# Mutating an antibody Fv against a bacterial addiction module antidote protein

Target sequence: MDESRFRVFDAAEFLDSEEAIAAYVSDAMQDADPDRLLTALATVARARGMSRLAEATGLGRESLYKALRPGAKPRFDTILRIMKGLDIRLQATVMP

Starting Fv: VH: QVQLKESGPGLVAPSQSLSITCTVSGFSLKDYIVHWVRQPPGKGLEWLGIILPFSLKHYDSALMSRLSISKDNSKSQVFLKMNSLQSTDTAMYYCASPGDDKDLHMDYWGQGTLVTVSA VL: DVLMTQTPLSLPVSLGDQASISCRSSQILEDSDGNTFLEWYLQKPGQSPKLLIYKVSNRLSGVPDRFSGSGSGTDFTLKISGVEAEDLGVYYCFQTIGKVMTFGGGTQLEIK

Backbone model:
């Protein structure tokens, strides 16, 4: 295991407001890389509490972890349930 | 090779706004970290704030109502904006970064840009 | 925010002397894994700051052996054995344990 010489950034520590969470998830969606969105949702869930999300979505904790791992292929309805459980609403903007 | 360079307005009138650009090269700004630091003439270093991956931000508590940090990943630029300038905001302004590392240290620094707030 | 207090503010020395600079934090700088995130920077006249020491006591590559950092908890010290002219400037401690990161007020190392 490589040992970091310096303190490593953990995004969950900085997700302490609704504005920060909204900006974070929106930024993650700007690329055509679904793993960035999965990572972002996992980080928000960790910051809010995975047990709370499991209760809000009706999904088991292990199912949530599996759905949000890098490389996972969750169904889109699962993603919508998770976003709703995190109080996140999607909004479309037309690209220029 | 990691490089940072600040570009600012030089002289600004009180009560106006400051805008400084940090241009970075040698690392991908999208996933990496940039700090802003200032130094009033003859005084010590003051940490102003940080922009993190996913455009997460945090600011010095005393200045947060007047500060805004943003970035444009495609141009490799980070922006510092400060409103309601006073003479006490006269300082050398630096951007600094660990480069292509996700650590919170400041190994690479720009040369700084002097901003003078004077009537 | 974590307050970082350096003493002395000015440290006049003769070349070859030992210099000792103190940094005290208002909070413990150790994380849950036992790592202490205290750094030392040097700013020489007319230059941007340079990182010298990380995690209290670890010198960056190229930093001379005469620089040594020590301390724990809230009390930290940078010592310079055999001060040379190239060591003159202002030394700052810096903490990264908080979300708002802070420098100490600085210690100017200068010739008597």
């Amino acid at each position: 295991m490589d040992e970091s010489r310096f303190r490593v950034f953990d995004a969950a520590e900085f997700l302490d407001s609704e504005e920060a969470i909204a900006a974070y998830v929106s930024d993650a969606m700007q690329d055509a890389d679904p793993d960035r969105l999965l990572t972002a949702l996992a980080t928000v869930a960790r910051a809010r509490g995975m047990s709370r999300l499991a209760e809000a979505t009706g999904l088991g904790r292990e199912s949530l972890y599996k759905a949000l791992r890098p490389g996972a292929k969750p169904r889109f309805d699962t993603i919508l349930r998770i976003m709703k459980g995190l109080d996140i609403r999607l909004q479309a903007t037309v690209m220029p | 090779q990691v490089q940072l360079k600040e570009s600012g307005p030089g002289l600004v009138a009180p009560s106006q706004s400051l805008s400084i650009t940090c241009t970075v090269s040698g690392f991908s700004l999208k996933d990496y970290i940039v700090h802003w630091v200032r130094q009033p003439p003859g005084k010590g270093l003051e940490w102003l704030g940080i922009i993190l991956p996913f455009s997460l931000k945090h600011y010095d508590s005393a200045l947060m109502s007047r500060l805004s940090i943003s970035k444009d990943n495609s141009k490799s630029q980070v922006f510092l904006k400060m409103n309601s300038l006073q003479s006490t905001d006269t300082a050398m302004y630096y951007c600094a970064s660990p480069g292509d590392d996700k650590d919170l240290h400041m190994d690479y620094w720009g040369q700084g840009t002097l901003v003078t707030v004077s009537a | 925010d974590v307050l970082m207090t350096q003493t002395p503010l000015s440290l006049p020395v003769s070349l070859g002397d030992q210099a000792s600079i103190s940094c005290r934090s208002s909070q413990i700088l150790e994380d849950s894994d036992g790592n202490t995130f205290l750094e030392w920077y040097l700013q020489k006249p007319g230059q941007s700051p340079k990182l010298l020491i990380y995690k209290v006591s670890n010198r960056l590559s190229g930093v001379p052996d005469r620089f040594s950092g020590s301390g724990s908890g809230t009390d930290f010290t940078l010592k310079i054995s055999g001060v040379e002219a190239e060591d003159l400037g202002v030394y700052y401690c810096f903490q990264t344990i908080g979300k708002v990161m802070t420098f100490g007020g600085g210690t100017q190392l200068e010739i008597k």

The site combines a target loop, including R7, V8 and F9, with helical residues such as F14, Y24, D27 and R36. At the start, CDR-H2 lays hydrophobic side chains against F9, F14 and Y24, while CDR-H3 pairs with the loop's backbone.

Binder residues are marked HC (heavy chain) or LC (light chain) and numbered sequentially along each chain; unmarked residues are the target's. All structures and outcomes here are computed, and no binding is measured.

## Round 1: HC K to L at position 30, HC L to E at 104, LC K to W at 55

HC K30 forms a salt bridge with D31, HC L104 pairs backbones with R7, and LC K55 contacts S4 and R5. The variant is predicted to bind worse. It has no reliable pose, so contacts cannot explain the loss.

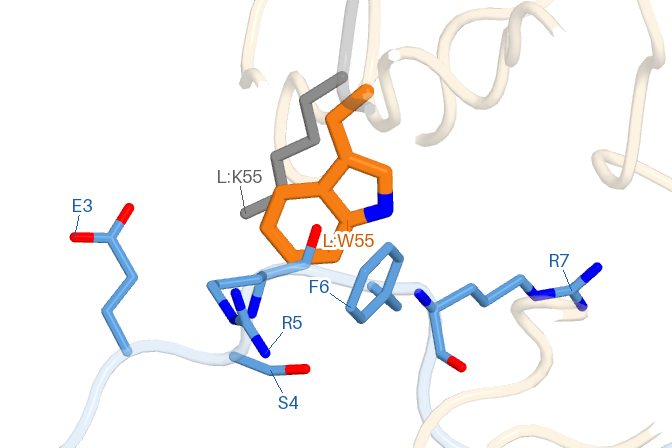
LC K to W at position 55, overlaid on the parent pose near E3 to R7, with the old side chain gray, the new orange and the target blue. Dashes in these pictures mark polar contacts in a single prediction; a bond that most other predictions lack is treated as absent in the text.

## Round 2: LC D to Y at position 33

This CDR-L1 aspartate makes no lasting target contact. Tyrosine is predicted to be harmful here. The pose becomes uncertain, leaving the cause open, and the starting design remains the parent sequence.

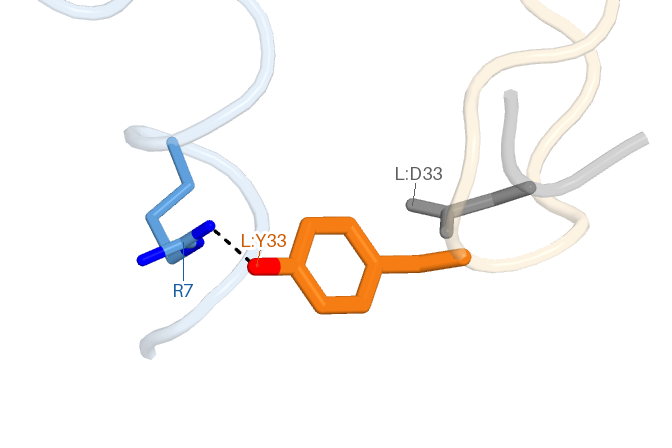
LC D to Y at position 33, near R7.

## Round 3: HC P to E at position 53, HC D to N at 100, LC K to T at 99

HC P53 rests on F9, HC D100 has no regular partner, and LC K99 contacts E13, F14 and D16. The combination is predicted to be advantageous and becomes the parent sequence.

HC E53 meets A11 and hydrogen-bonds to Y24. LC T99 keeps only F14, while HC F54, HC L104 and LC M101 gain hydrophobic contacts. These gains may outweigh the lost D16 salt bridge, though no single mutation can be credited.

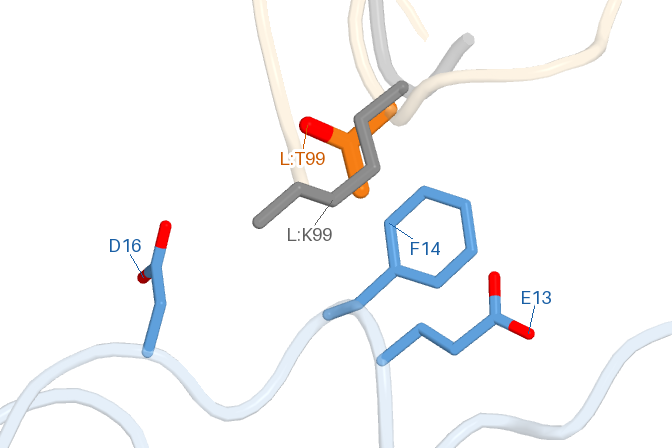
LC K to T at position 99, with E13, F14 and D16.

## Round 4: HC K to R at position 30, LC D to N at 31, LC K to I at 55

HC K30 pairs with D31 beside R36, LC D31 has no steady contact, and LC K55 grazes S4 and V8. Predicted binding is better, and all three mutations carry forward.

HC R30 bridges to both D31 and D33, plausibly through its broader charged group. The LC replacements add no contacts but may still contribute.

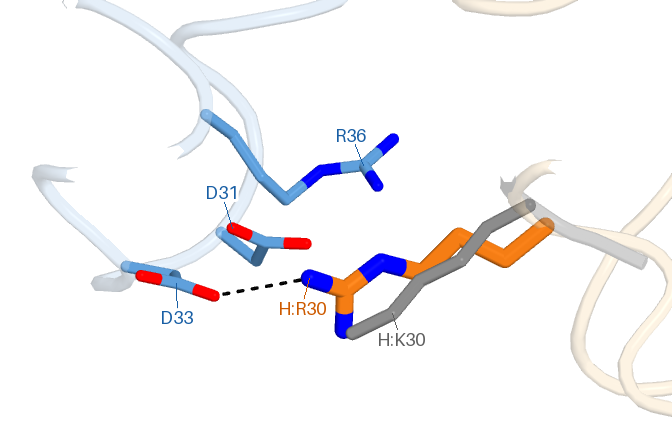
HC K to R at position 30, with D31, D33 and R36.

## Round 5: HC F to L at position 54, HC D to P at 101, LC D to Y at 33

HC F54 lies against Y24, D27, A28, R36 and A40. The HC D101 backbone bonds to R7, and LC D33 is unengaged. This set is predicted to be very damaging.

HC L54 misses R36 and A40, HC P101 loses the R7 bond, and LC Y33 finds no partner. Either loss could matter.

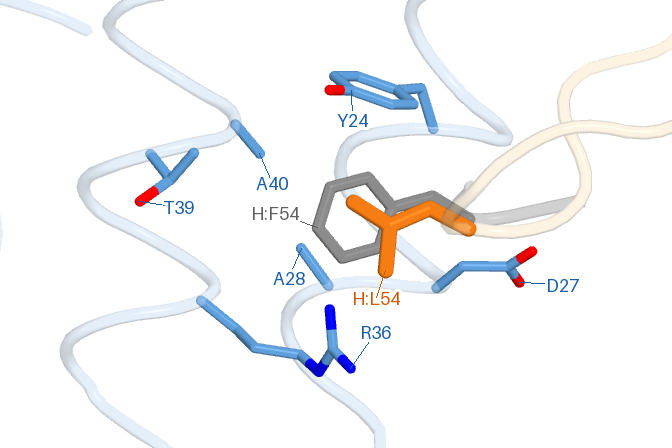
HC F to L at position 54, with Y24, R36 and A40.

## Round 6: HC Y to S at position 32, HC F to L at 54, LC D to Y at 33

Of the old residues, only HC F54 steadily touches the target, spanning Y24 to A40. The variant is predicted to bind much worse.

LC Y33 reaches V8, but HC L54 again covers less surface and HC E53 loses Y24, suggesting a loosened CDR-H2.

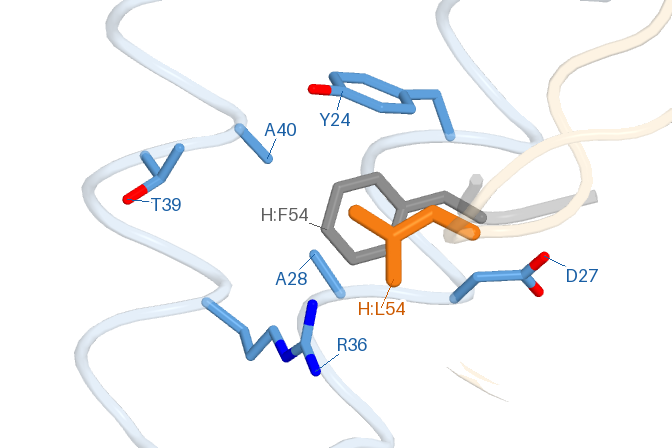
HC F to L at position 54, with Y24, D27 and A28.

## Round 7: HC L to Y at position 52

HC L52, in CDR-H2, sits against F9 and F14. The mutation is predicted to be severely harmful. No dependable pose emerges; perhaps the larger ring and its hydroxyl do not fit beside these two phenylalanines.

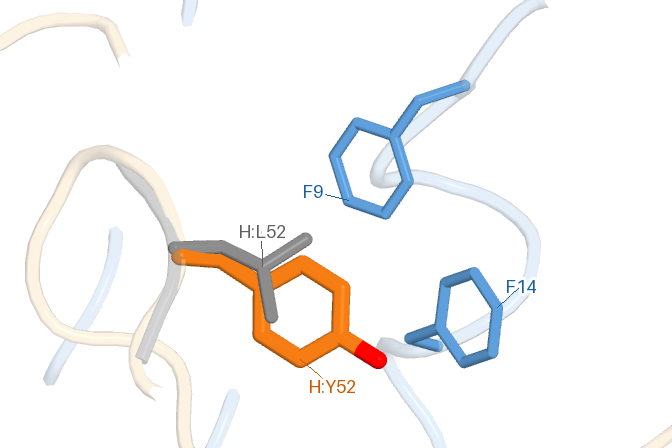
HC L to Y at position 52, with F9 and F14.

## Round 8: HC I to V at position 33, HC F to L at 54, LC I to T at 55

HC I33 touches F9, HC F54 covers its helical patch, and LC I55 brushes V8. Much worse binding is predicted.

HC V33 and LC T55 fall out of contact, HC L54 loses A40, and HC E53 releases Y24. Shrinking three side chains probably leaves the interface underfilled.

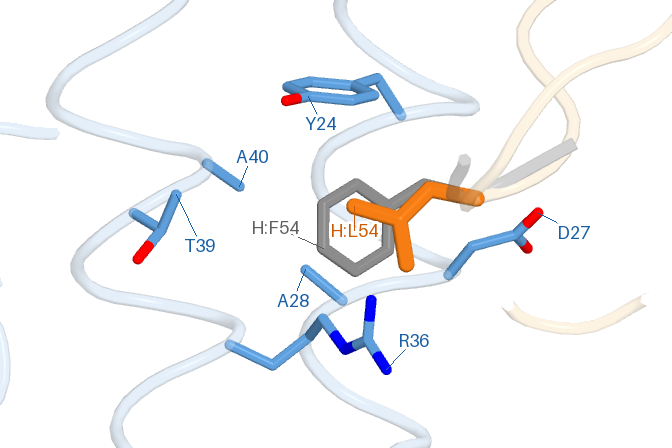
HC F to L at position 54, with Y24, R36 and A40.

## Round 9: HC L to Y at position 52, HC S to K at 55, HC N to Q at 100

HC L52 contacts F9 and F14, HC S55 hydrogen-bonds to D27, and HC N100 skims R5. Together the mutations are predicted to be highly damaging. The pose is unresolved, but round 7 suggests HC Y52 could account for the loss.

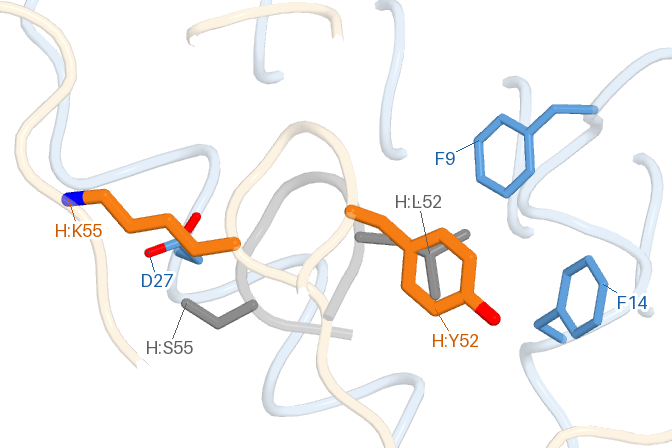
HC L to Y at position 52 and S to K at 55, with F9, F14 and D27.

## Round 10: HC F to L at position 54, HC S to G at 55, HC L to I at 56

These CDR-H2 neighbors supply the ring against Y24, the hydrogen bond to D27, and leucine packing against F14, L15 and Y24. The variant is predicted to bind far worse. It cannot be placed reliably, so the individual effects are unknown.

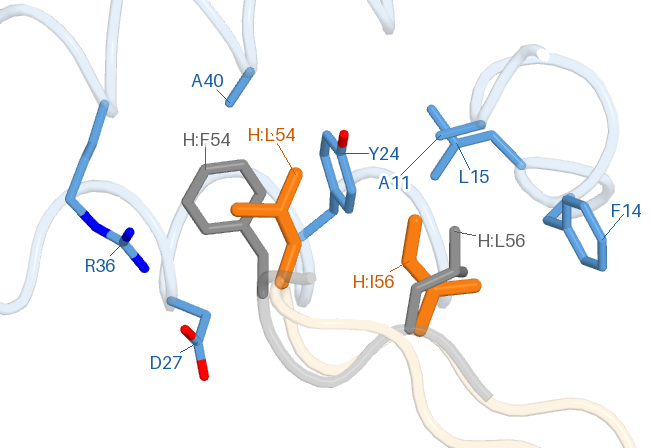
HC F to L at position 54 and L to I at 56, overlaid on the parent pose near F14, Y24 and R36.

## Round 11: HC F to L at position 54

Here the ring spanning Y24, D27, A28, R36 and A40 is replaced alone. Leucine is predicted to be harmful.

It retains only Y24 and A28, so the patch seems to need phenylalanine's reach and flat face. The larger losses in earlier combinations suggest that accompanying mutations add harm.

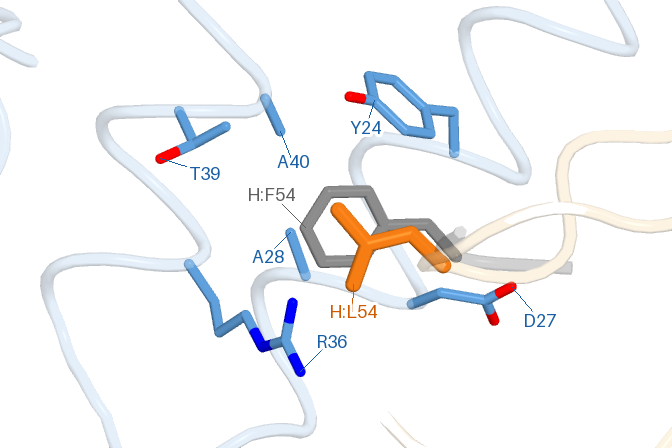
HC F to L at position 54, with Y24, A28 and A40.

## Round 12: HC H to Q at position 58

HC H58 leans on F14 and hydrogen-bonds to its backbone. The change is predicted to be strongly damaging.

HC Q58 still touches F14 but loses the bond, while LC M101 leaves F14 and HC E53 stops packing against Y24. The rigid histidine ring may position a hydrogen bond that flexible glutamine cannot hold.

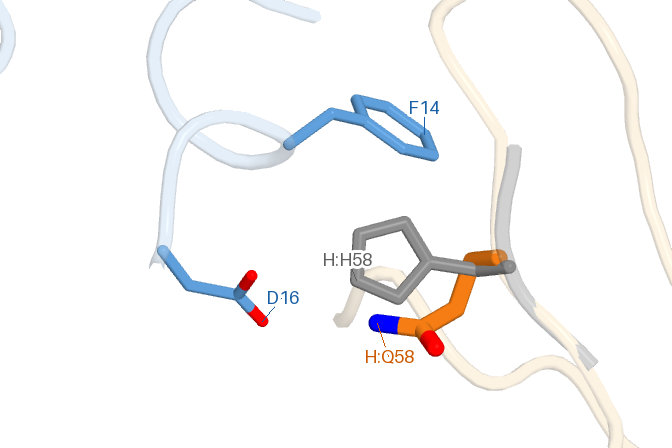
HC H to Q at position 58, with F14 and D16.

## Round 13: LC D to Y at position 33

LC D33 still lacks a steady partner in the parent sequence from round 4. The mutation is predicted to be helpful and is kept.

LC Y33 lies along V8, F9 and D10, and LC N31 now bonds to the V8 backbone. HC F54 adds T39, and HC L104 adds F14. The contrast with round 2 suggests that the mutations adopted since, possibly nearby LC N31, let the ring settle. In rounds 5 and 6, its companions probably mask or prevent this gain.

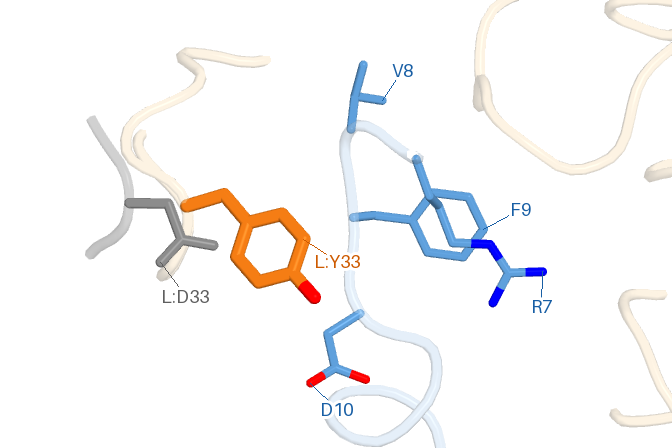
LC D to Y at position 33, with R7, V8, F9 and D10.

## Round 14: HC L to H at position 52, LC Y to D at 33, LC F to Y at 37

HC L52 meets F9 and F14, LC Y33 covers V8 to D10, and LC F37 touches V8. Predicted binding is far worse.

The pose shifts: HC H52 keeps only F9, LC D33 disengages, and LC Y37 meets R7. Greater polarity at all three sites likely erodes hydrophobic packing.

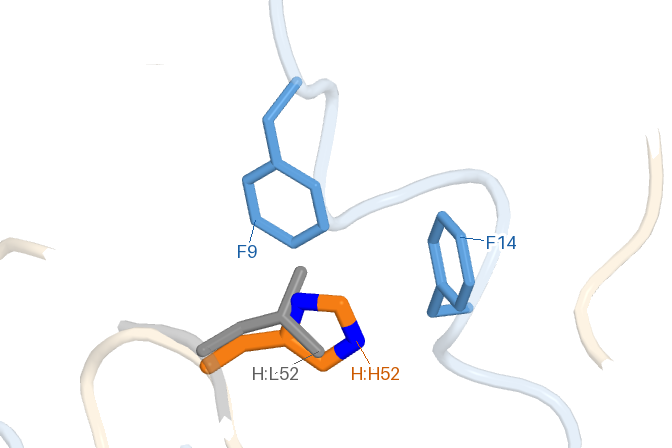
HC L to H at position 52, with F9 and F14.

## Round 15: HC R to E at position 30, LC S to V at 32, LC N to S at 35

HC R30 now rests against R36 despite their like charges. LC S32 hydrogen-bonds to E13, and LC N35 to the V8 backbone. The set is predicted to be damaging.

None of the replacements holds a contact, and HC E30 forms no salt bridge with R36. Lost packing and hydrogen bonds may outweigh any relief of repulsion.

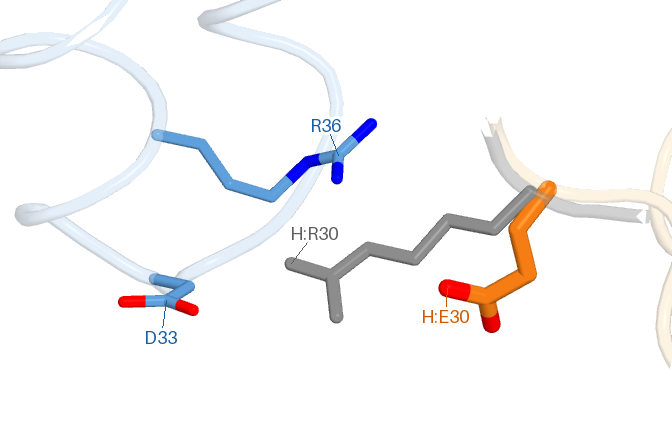
HC R to E at position 30, with D33 and R36.

## Round 16: HC Y to S at position 32

HC Y32, in CDR-H1, has no persistent target contact. The serine variant is predicted to bind worse.

HC S32 is equally unengaged, yet HC E53, HC D101 and HC K102 lose contacts with R7. The tyrosine may brace the neighboring binder loops.

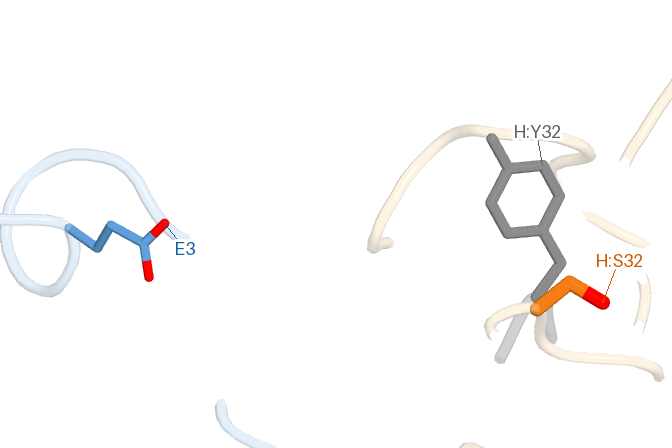
HC Y to S at position 32, near E3.

## The final design and what the target favors

The best design comes from round 13: VH: QVQLKESGPGLVAPSQSLSITCTVSGFSLRDYIVHWVRQPPGKGLEWLGIILEFSLKHYDSALMSRLSISKDNSKSQVFLKMNSLQSTDTAMYYCASPGNDKDLHMDYWGQGTLVTVSA VL: DVLMTQTPLSLPVSLGDQASISCRSSQILENSYGNTFLEWYLQKPGQSPKLLIYIVSNRLSGVPDRFSGSGSGTDFTLKISGVEAEDLGVYYCFQTIGTVMTFGGGTQLEIK

It carries HC R30, HC E53, HC N100, LC N31, LC Y33, LC I55 and LC T99, and is predicted to bind far better than the start.

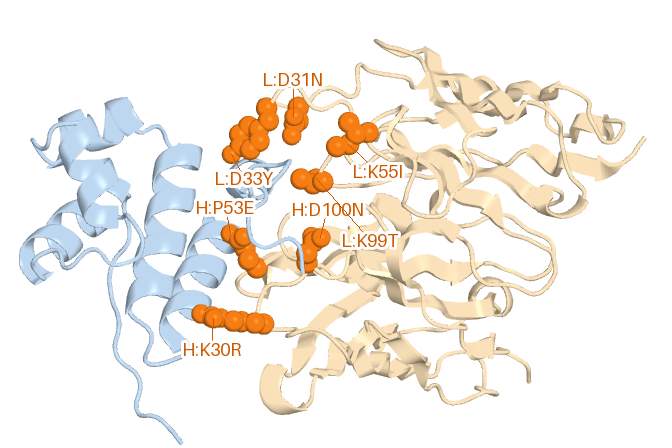
The final complex, with the target pale blue, the binder pale orange and mutated side chains as orange spheres.

The predictions favor a closely fitted CDR-H2: leucine at HC 52 against F9 and F14, a broad aromatic ring at HC 54, and histidine at HC 58 bonding to the F14 backbone. Along V8 to D10 they favor tyrosine at LC 33, though only with the earlier mutations in place.

Support is less direct for residues changed only in groups: glutamate at HC 53 for R7 and Y24, arginine at HC 30, hydrophobic side chains at HC 33 and HC 56, and hydrogen bonding from HC 55, LC 32 and LC 35.

The predictions argue against shrinking HC 54, putting bulky or polar rings at HC 52, using glutamine at HC 58, or trimming HC Y32 merely because it makes no direct contact.